Designing a minibinder for a GCN5-related N-acetyltransferase

The target is a GCN5-related N-acetyltransferase from Burkholderiaceae: MTNFQPTSSCDGAPQVSLREATTADTALIAAMHARSWASAYRGILPDDYLDHGLEAERAAHWDTHMKAIAACAGRVLVAEHGGEAVGFVCLLAPDATGSVLVDNLHALPGHKGLGTGTAMLAEAIRWARSRGARQLHLSVLEQNTAAIGFYESRGWLREAREADHMAGIDLFSLRYVYALD

The starting binder is: SLSEEEIKEILREIIEEELEELKELLEELEEKIKSVKSEKLKEKAKDLYEEGKEIAENIEEFLKENPDDIEALKYMVNALEGQIQQIKDVLSQ

Predicted complex (target, then binder):
């Protein structure tokens, strides 16, 4: 019996495509956001917050924020695989320091192995460069060790630890930066 | 202590002031484009001009809806201050 080891001369390309979100995507993004938080923040944020009314609260949030981001030359992108939404990311225009905020980068649980987060970060970097930014930044809850590992393994550097308040509790977030050439 | 409504009103005042500053800088940038010799700088200036005009128009239109969310108002400040700084950098060259 012969075991084959398949050889691949290429790959590492993400299996997702990215598209611009519109206001028609508000409910989809809110549902993805609530699912991502309920999974990623389990054990960090209160169960009552995560389990009751979160999708509706995120829908109200995105109803306002989709318009504001569009008005302010930001971008909201939906990641898709096989016609199914598998993640989203929000990017703000460069601030006064020349830094792009990567806001709300979320890949859905149950869709691991597609390279969704990597694809969204790659586009964030490409876009920030095209806008003349000097760097990107983001914040990660200190207890979200999976996200910390994801960003650090991709060259993001911890810059600061900041007090934060979320879901009725005090906690800390970590500011990460990614310098552009 | 400052209420949420007081914070929103302060942010709206900042946005209106910076919107006026952006419009003034866009006029200066339009004149600068006529005299810029570097093709790279001229293309950057034209891109900033078009983007700044679009941002100013979009923010003015959005403000007519009386946005009631502090974070959304902060997005506007972020965009205005970013544009203002980039335009000032070009004007200083």
């Amino acid at each position: 019996m012969t075991n084959f080891q398949p050889t691949s001369s290429c790959d590492g390309a993400p299996q997702v495509s990215l598209r611009e979100a519109t206001t028609a995507d508000t409910a989809l993004i809110a549902a993805m956001h609530a699912r991502s938080w309920a999974s990623a923040y389990r054990g960090i944020l209160p169960d009552d917050y995560l389990d009751h009314g979160l999708e509706a609260e995120r829908a109200a949030h995105w109803d306002t924020h989709m318009k504001a981001i569009a008005a302010c030359a930001g971008r909201v992108l939906v990641a898709e695989h096989g016609g199914e939404a598998v993640g989203f990311v929000c990017l703000l225009a460069p601030d006064a320091t020349g830094s792009v905020l990567v806001d709300n980068l979320h890949a859905l649980p149950g869709h691991k192995g597609l390279g969704t987060g990597t694809a969204m970060l790659a586009e964030a970097i490409r876009w920030a460069r095209s806008r003349g930014a000097r760097q990107l930044h983001l914040s990660v809850l200190e207890q979200n060790t999976a996200a910390i590992g994801f960003y650090e393994s991709r060259g993001w550097l911890r810059e600061a630890r900041e007090a934060d308040h979320m879901a009725g509790i005090d906690l800390f977030s970590l500011r990460y930066v990614y310098a552009l050439d | 202590s400052l209420s949420e409504e007081e914070i929103k009103e302060i942010l709206r005042e900042i946005i209106e002031e910076e919107l006026e500053e952006l419009k003034e800088l866009l006029e200066e940038l339009e004149e600068k484009i006529k005299s810029v010799k570097s093709e790279k700088l001229k293309e950057k200036a034209k891109d900033l001009y078009e983007e700044g005009k679009e941002i100013a128009e979009n923010i003015e239109e959005f403000l007519k809806e009386n946005p009631d969310d502090i974070e959304a108002l902060k997005y506007m400040v972020n965009a205005l201050e970013g544009q203002i700084q980039q335009i000032k950098d070009v004007l200083s060259q």

All structures and binding effects here are computed predictions, untested by experiment.

Is E51Y+N58F+M76I+Q85V expected to increase the starting binder's affinity for the target?

Result: No; a large decrease is expected. Binder Tyr51 packs against target Ala73 and Arg131 but gives up glutamate's salt bridge to that arginine. The other substituted residues find no new partners, and binder Asn78 loses its hydrogen bond to the target's Ala93 backbone. The starting design remains the parent, on which the next candidate is built.

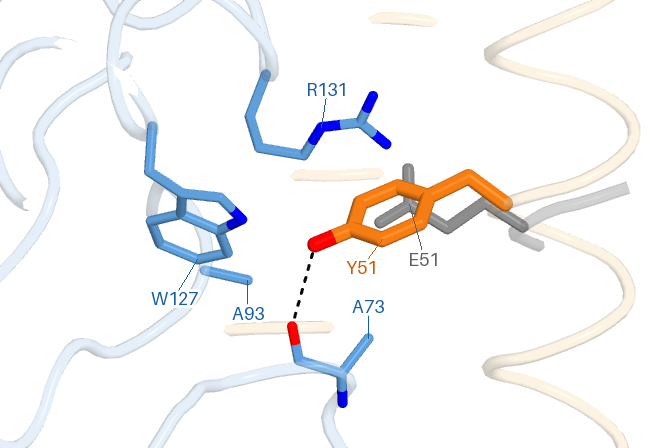
E51Y is shown near target Ala73 and Arg131, with the old side chain gray, the new one orange and target residues blue. Throughout, dashed lines are the polar contacts of just the one model drawn; only those that persist from model to model count as bonds in the text.

Does E51Q+I55M+A72I+Y75F compromise recognition of the target?

Result: No, predicted recognition improves, and this candidate becomes the parent. On the binder's third helix, Ile72 rests against target Thr64, His65 and Ala68, which alanine only grazed. Binder Phe75 loses tyrosine's hydrogen bond to target His65 but keeps its nonpolar partners Ile69 and Leu92. The packing may outweigh the salt bridge lost at binder position 51, though no substitution is tested alone.

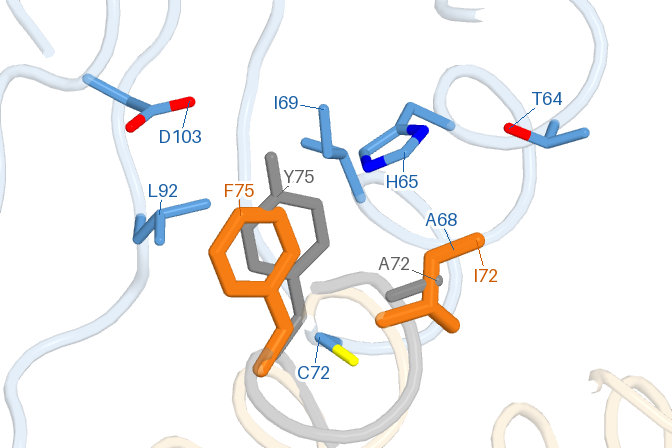
Y75F and A72I are shown with target Thr64, His65, Ala68, Ile69 and Leu92.

Would the M55W+F62L+D69K+Q83R candidate bind less well than the parent?

Result: Yes, it is predicted to bind less well. Binder Trp55 gains contact with target Cys72 and Ala73, but Leu62 meets only target Thr64, where phenylalanine covered Lys67, Ala68 and Ala71. Losing that coverage, along with binder Glu65's salt bridge to target Lys67, may cancel the gains.

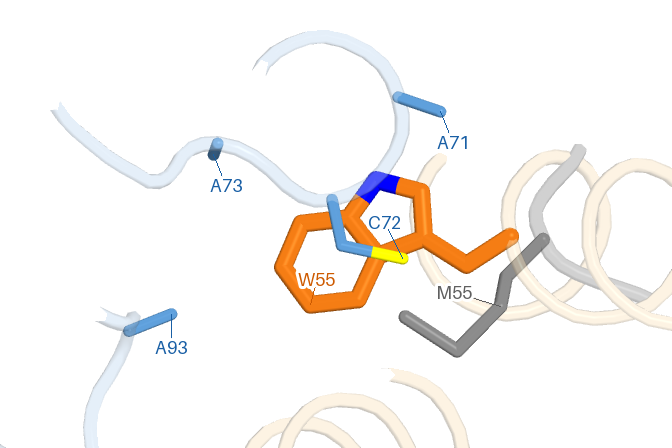
M55W is shown near target Cys72 and Ala73, with the old binder laid onto the new pose.

Relative to the parent, would I59L+I72H+N78F+A79W be expected to raise or lower binding?

Result: Lower it sharply, most likely. The complex cannot be modelled reliably, so contacts offer no explanation. Binder Ala79 sits against target Cys72 in the parent, and tryptophan may be too large there.

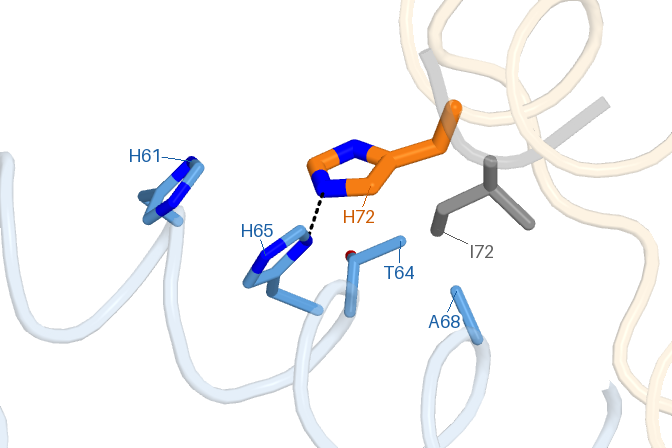
I72H is shown with target His61, Thr64, His65 and Ala68.

What is the expected binding outcome of I72N+A79M+E81V+Q86K?

Result: Greatly diminished binding is expected. Binder Asn72 forms hydrogen bonds with target Thr64 and His65, but these may not repay the cost of removing water from an amide. Binder Met79 extends to target Leu92 and Ala93, possibly crowding them, while Q86K removes a hydrogen bond to the target's Arg131 backbone.

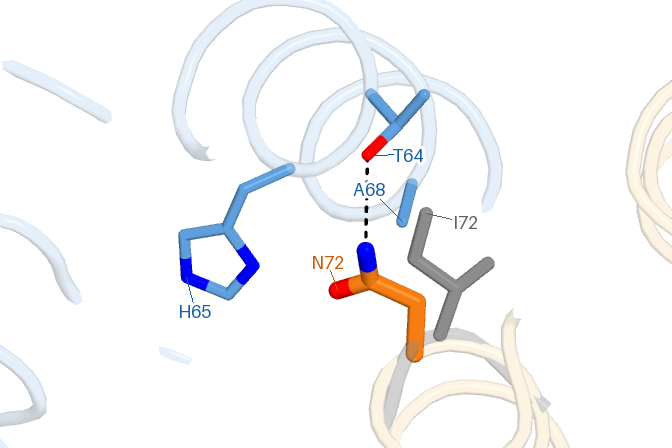
I72N is shown with target Thr64, His65 and Ala68.

Does L19I+Q51I+N66H+M76F bring about stronger binding than that of the parent?

Result: Yes, stronger binding is predicted, and this candidate becomes the parent. Binder Phe76 spans target Ala68, Ala71 and Cys72, whereas methionine engaged only Cys72. Such small side chains plausibly leave room for a broad ring. Binder Ile51 now lies against target Arg131, and His66, in a binder loop, reaches target Lys67. Binder residue 19 stays out of steady contact. The gain cannot be assigned to one substitution.

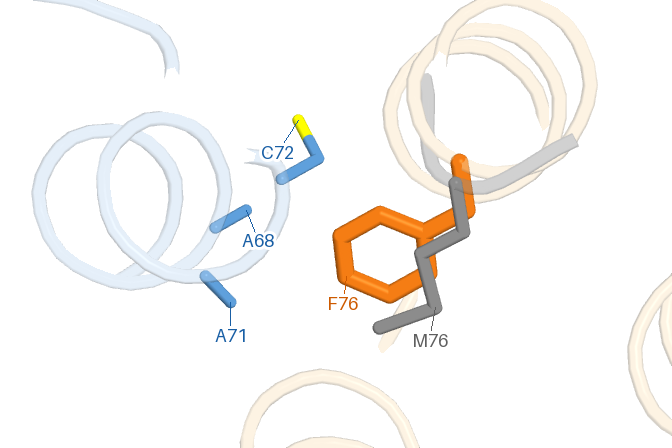
M76F is shown with target Ala68, Ala71 and Cys72.

Is N58Y+F75Y+F76Y+D89S expected to increase affinity?

Result: No; a large decrease is expected. Binder Tyr75 gains hydrogen bonds to target His65 and Asp103, but binder Tyr76 loses target Ala71, and the binder's His66 and Pro67 no longer pack against target Lys67 and Thr64. The added hydroxyls may suit this largely nonpolar patch poorly.

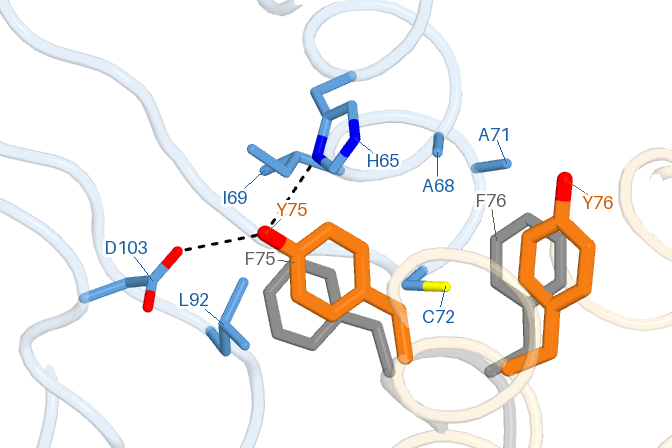
F75Y and F76Y are shown with target His65, Ala68, Ala71, Cys72 and Asp103.

Does I51T+I59V+A79P+G82S compromise recognition?

Result: Yes, predicted recognition is severely compromised. On the binder's second helix, the shorter Thr51 and Val59 give up packing against target Arg131 and Cys72, respectively. Binder Pro79 keeps its contact with Cys72 but may distort the third helix. New hydrogen bonds from binder Ser82 to the target backbone at Pro94 and Ala96 apparently cannot compensate.

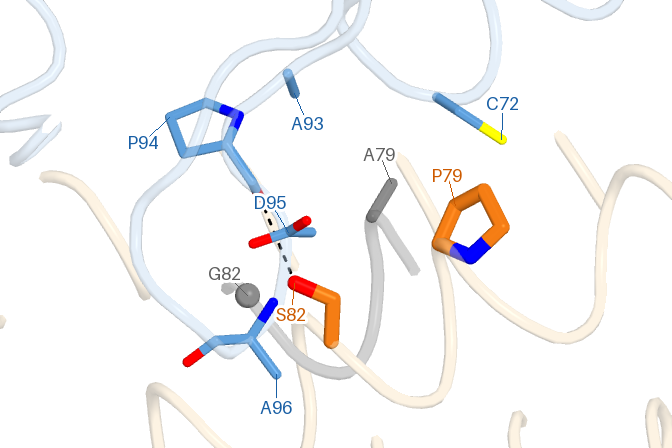
G82S and A79P are shown with target Cys72, Pro94, Asp95 and Ala96.

Would the I59M+F62L+F76Y+E81K candidate bind less well than the parent?

Result: Yes, modelled binding is weaker. Binder Leu62 only brushes target Lys67 and Ala68, and binder Tyr76 again loses target Ala71. Although binder Met59 reaches that alanine, the two phenylalanines seem to cover this target helix better.

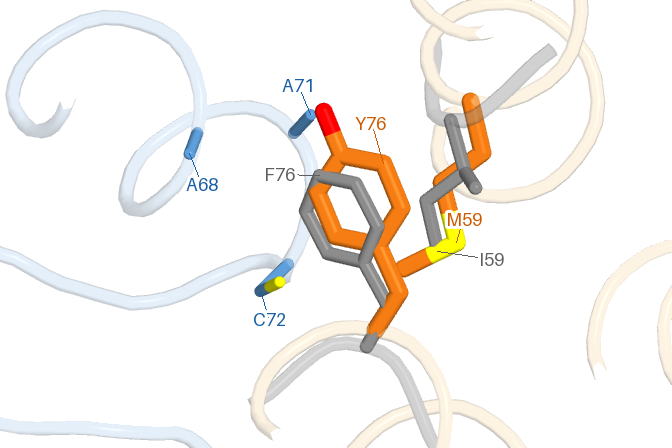
F76Y and I59M are shown with target Ala68, Ala71 and Cys72.

Relative to the parent, would F62M+D69S+I72Y+Q86K be expected to raise or lower binding?

Result: Lower it greatly, most likely. Binder Lys86 replaces a backbone hydrogen bond to target Arg131 with a positive charge near that arginine, which is probably repulsive. Binder Ser69 loses aspartate's hydrogen bond to target His65. Binder Tyr72 adds hydrogen bonds to target His61 and His65, without rescuing the candidate.

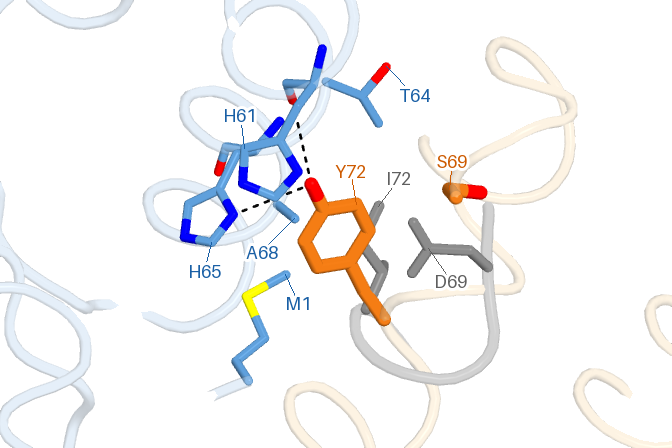
I72Y and D69S are shown with target His61, Thr64, His65 and Ala68.

What is the expected binding outcome of P67G+A79S+G82A+D89S?

Result: Diminished binding is expected. Binder Gly67 loses proline's contact with target Thr64 and may loosen the loop, where binder Asp69 also loses its hydrogen bond to target His65. Binder Ser79 still meets target Cys72, and binder Ala82 gains packing against target Asp95 and Ala96, apparently too little to make up the difference.

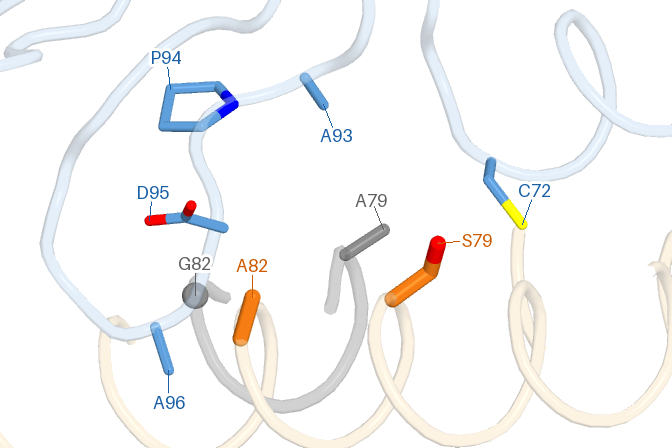
G82A and A79S are shown with target Cys72, Asp95 and Ala96.

Does F62P+F75I+A79K+Q86Y bring about stronger binding than that of the parent?

Result: No, predicted binding weakens greatly. With no dependable model of the complex, the cause is uncertain. Proline may disrupt the binder's second helix, while lysine puts a long, charged side chain where alanine fitted against target Cys72.

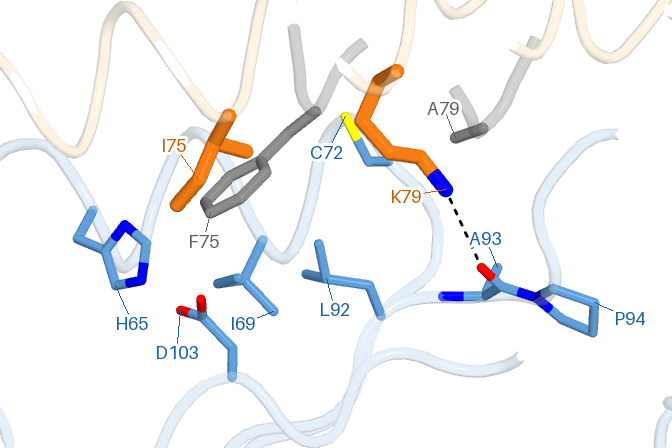
F75I and A79K are shown with target Ile69, Cys72 and Leu92.

Is I72V+F75Q+F76M+G82R expected to increase affinity?

Result: No; a large decrease is expected. The binder's placement is too uncertain to read contacts from. Removing both rings that cover target Ala68, Ile69, Ala71, Cys72 and Leu92 in the parent is one plausible cause.

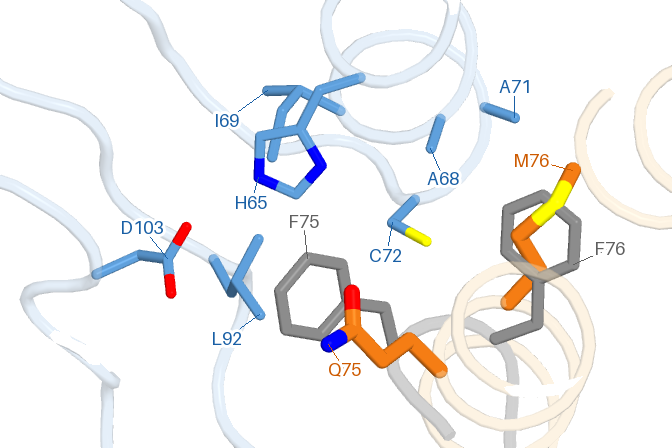
F75Q and F76M are shown with target Ala68, Ile69, Ala71, Cys72 and Leu92.

Does I59A+H66N+P67K+E71F compromise recognition?

Result: Yes, modelled recognition suffers badly. Binder positions 59, 66 and 67 lose their respective contacts with target Cys72, Lys67 and Thr64. Binder Phe71 stays against target His65 and removes a negative charge near target Asp103, but the lost packing probably outweighs that relief.

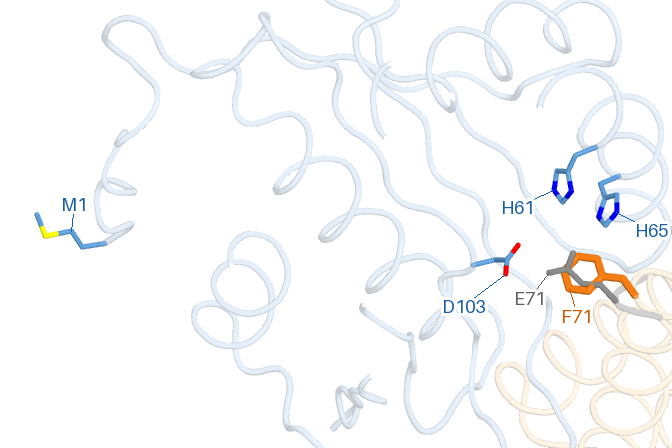
E71F is shown with target Met1, His61, His65 and Asp103.

Would the I59F+D69S+F75Y+E81M candidate bind less well than the parent?

Result: Yes, it is predicted to bind far less well. No trustworthy arrangement of the two proteins emerges to explain why. D69S and F75Y each appear in an earlier unfavorable candidate, which casts suspicion on them without isolating either.

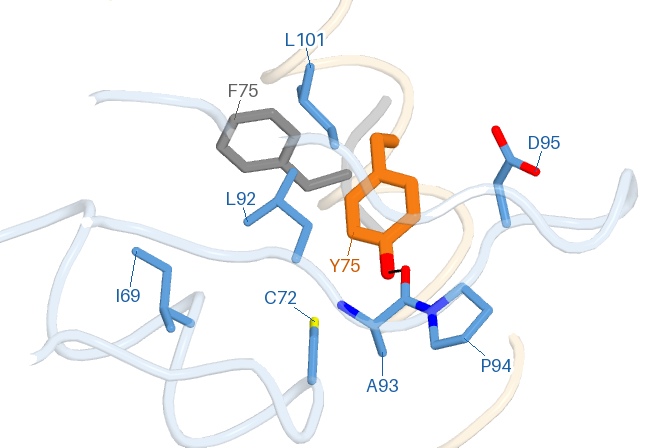
F75Y is shown with target Ile69, Cys72 and Leu92.

The best design overall is the L19I+Q51I+N66H+M76F candidate, which also inherits I55M+A72I+Y75F. It is predicted to bind far better than the starting design, with a confidently modelled interface.

Its sequence is: SLSEEEIKEILREIIEEEIEELKELLEELEEKIKSVKSEKLKEKAKDLYEIGKEMAENIEEFLKEHPDDIEILKFFVNALEGQIQQIKDVLSQ

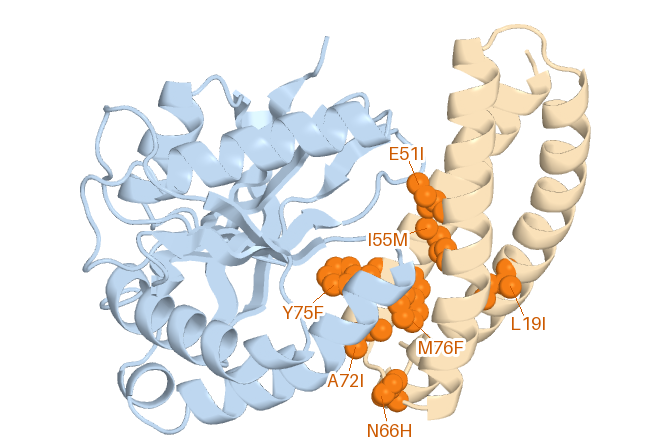
The final complex is shown with the target pale blue, the binder pale orange and side chains that differ from the start as orange spheres.

The predictions favor nonpolar coverage of the target helix from Thr64 to Cys72. At the center, binder Ile72 meets target His65 and Ala68, binder Phe75 meets target Ile69 and Leu92, and binder Phe76 spans target Ala68, Ala71 and Cys72. The binder's Met55, Ile59 and small Ala79 gather around that cysteine, while its Phe62 covers target Lys67 and Ala68.

At the edges, they favor a binder loop with His66 and Pro67 for packing and Asp69 for a hydrogen bond to target His65. Beside target Arg131, they favor the binder's nonpolar Ile51 and neutral, hydrogen-bonding Gln86.

Because substitutions come in groups, the cautions are inferences. On the binder, the predictions argue against tyrosine at 75 or 76, polar residues at 72, bulk or proline at 79, lysine at 86 and loss of the ring at 62. Extra hydrogen bonds alone are a poor guide to better predicted binding at this site.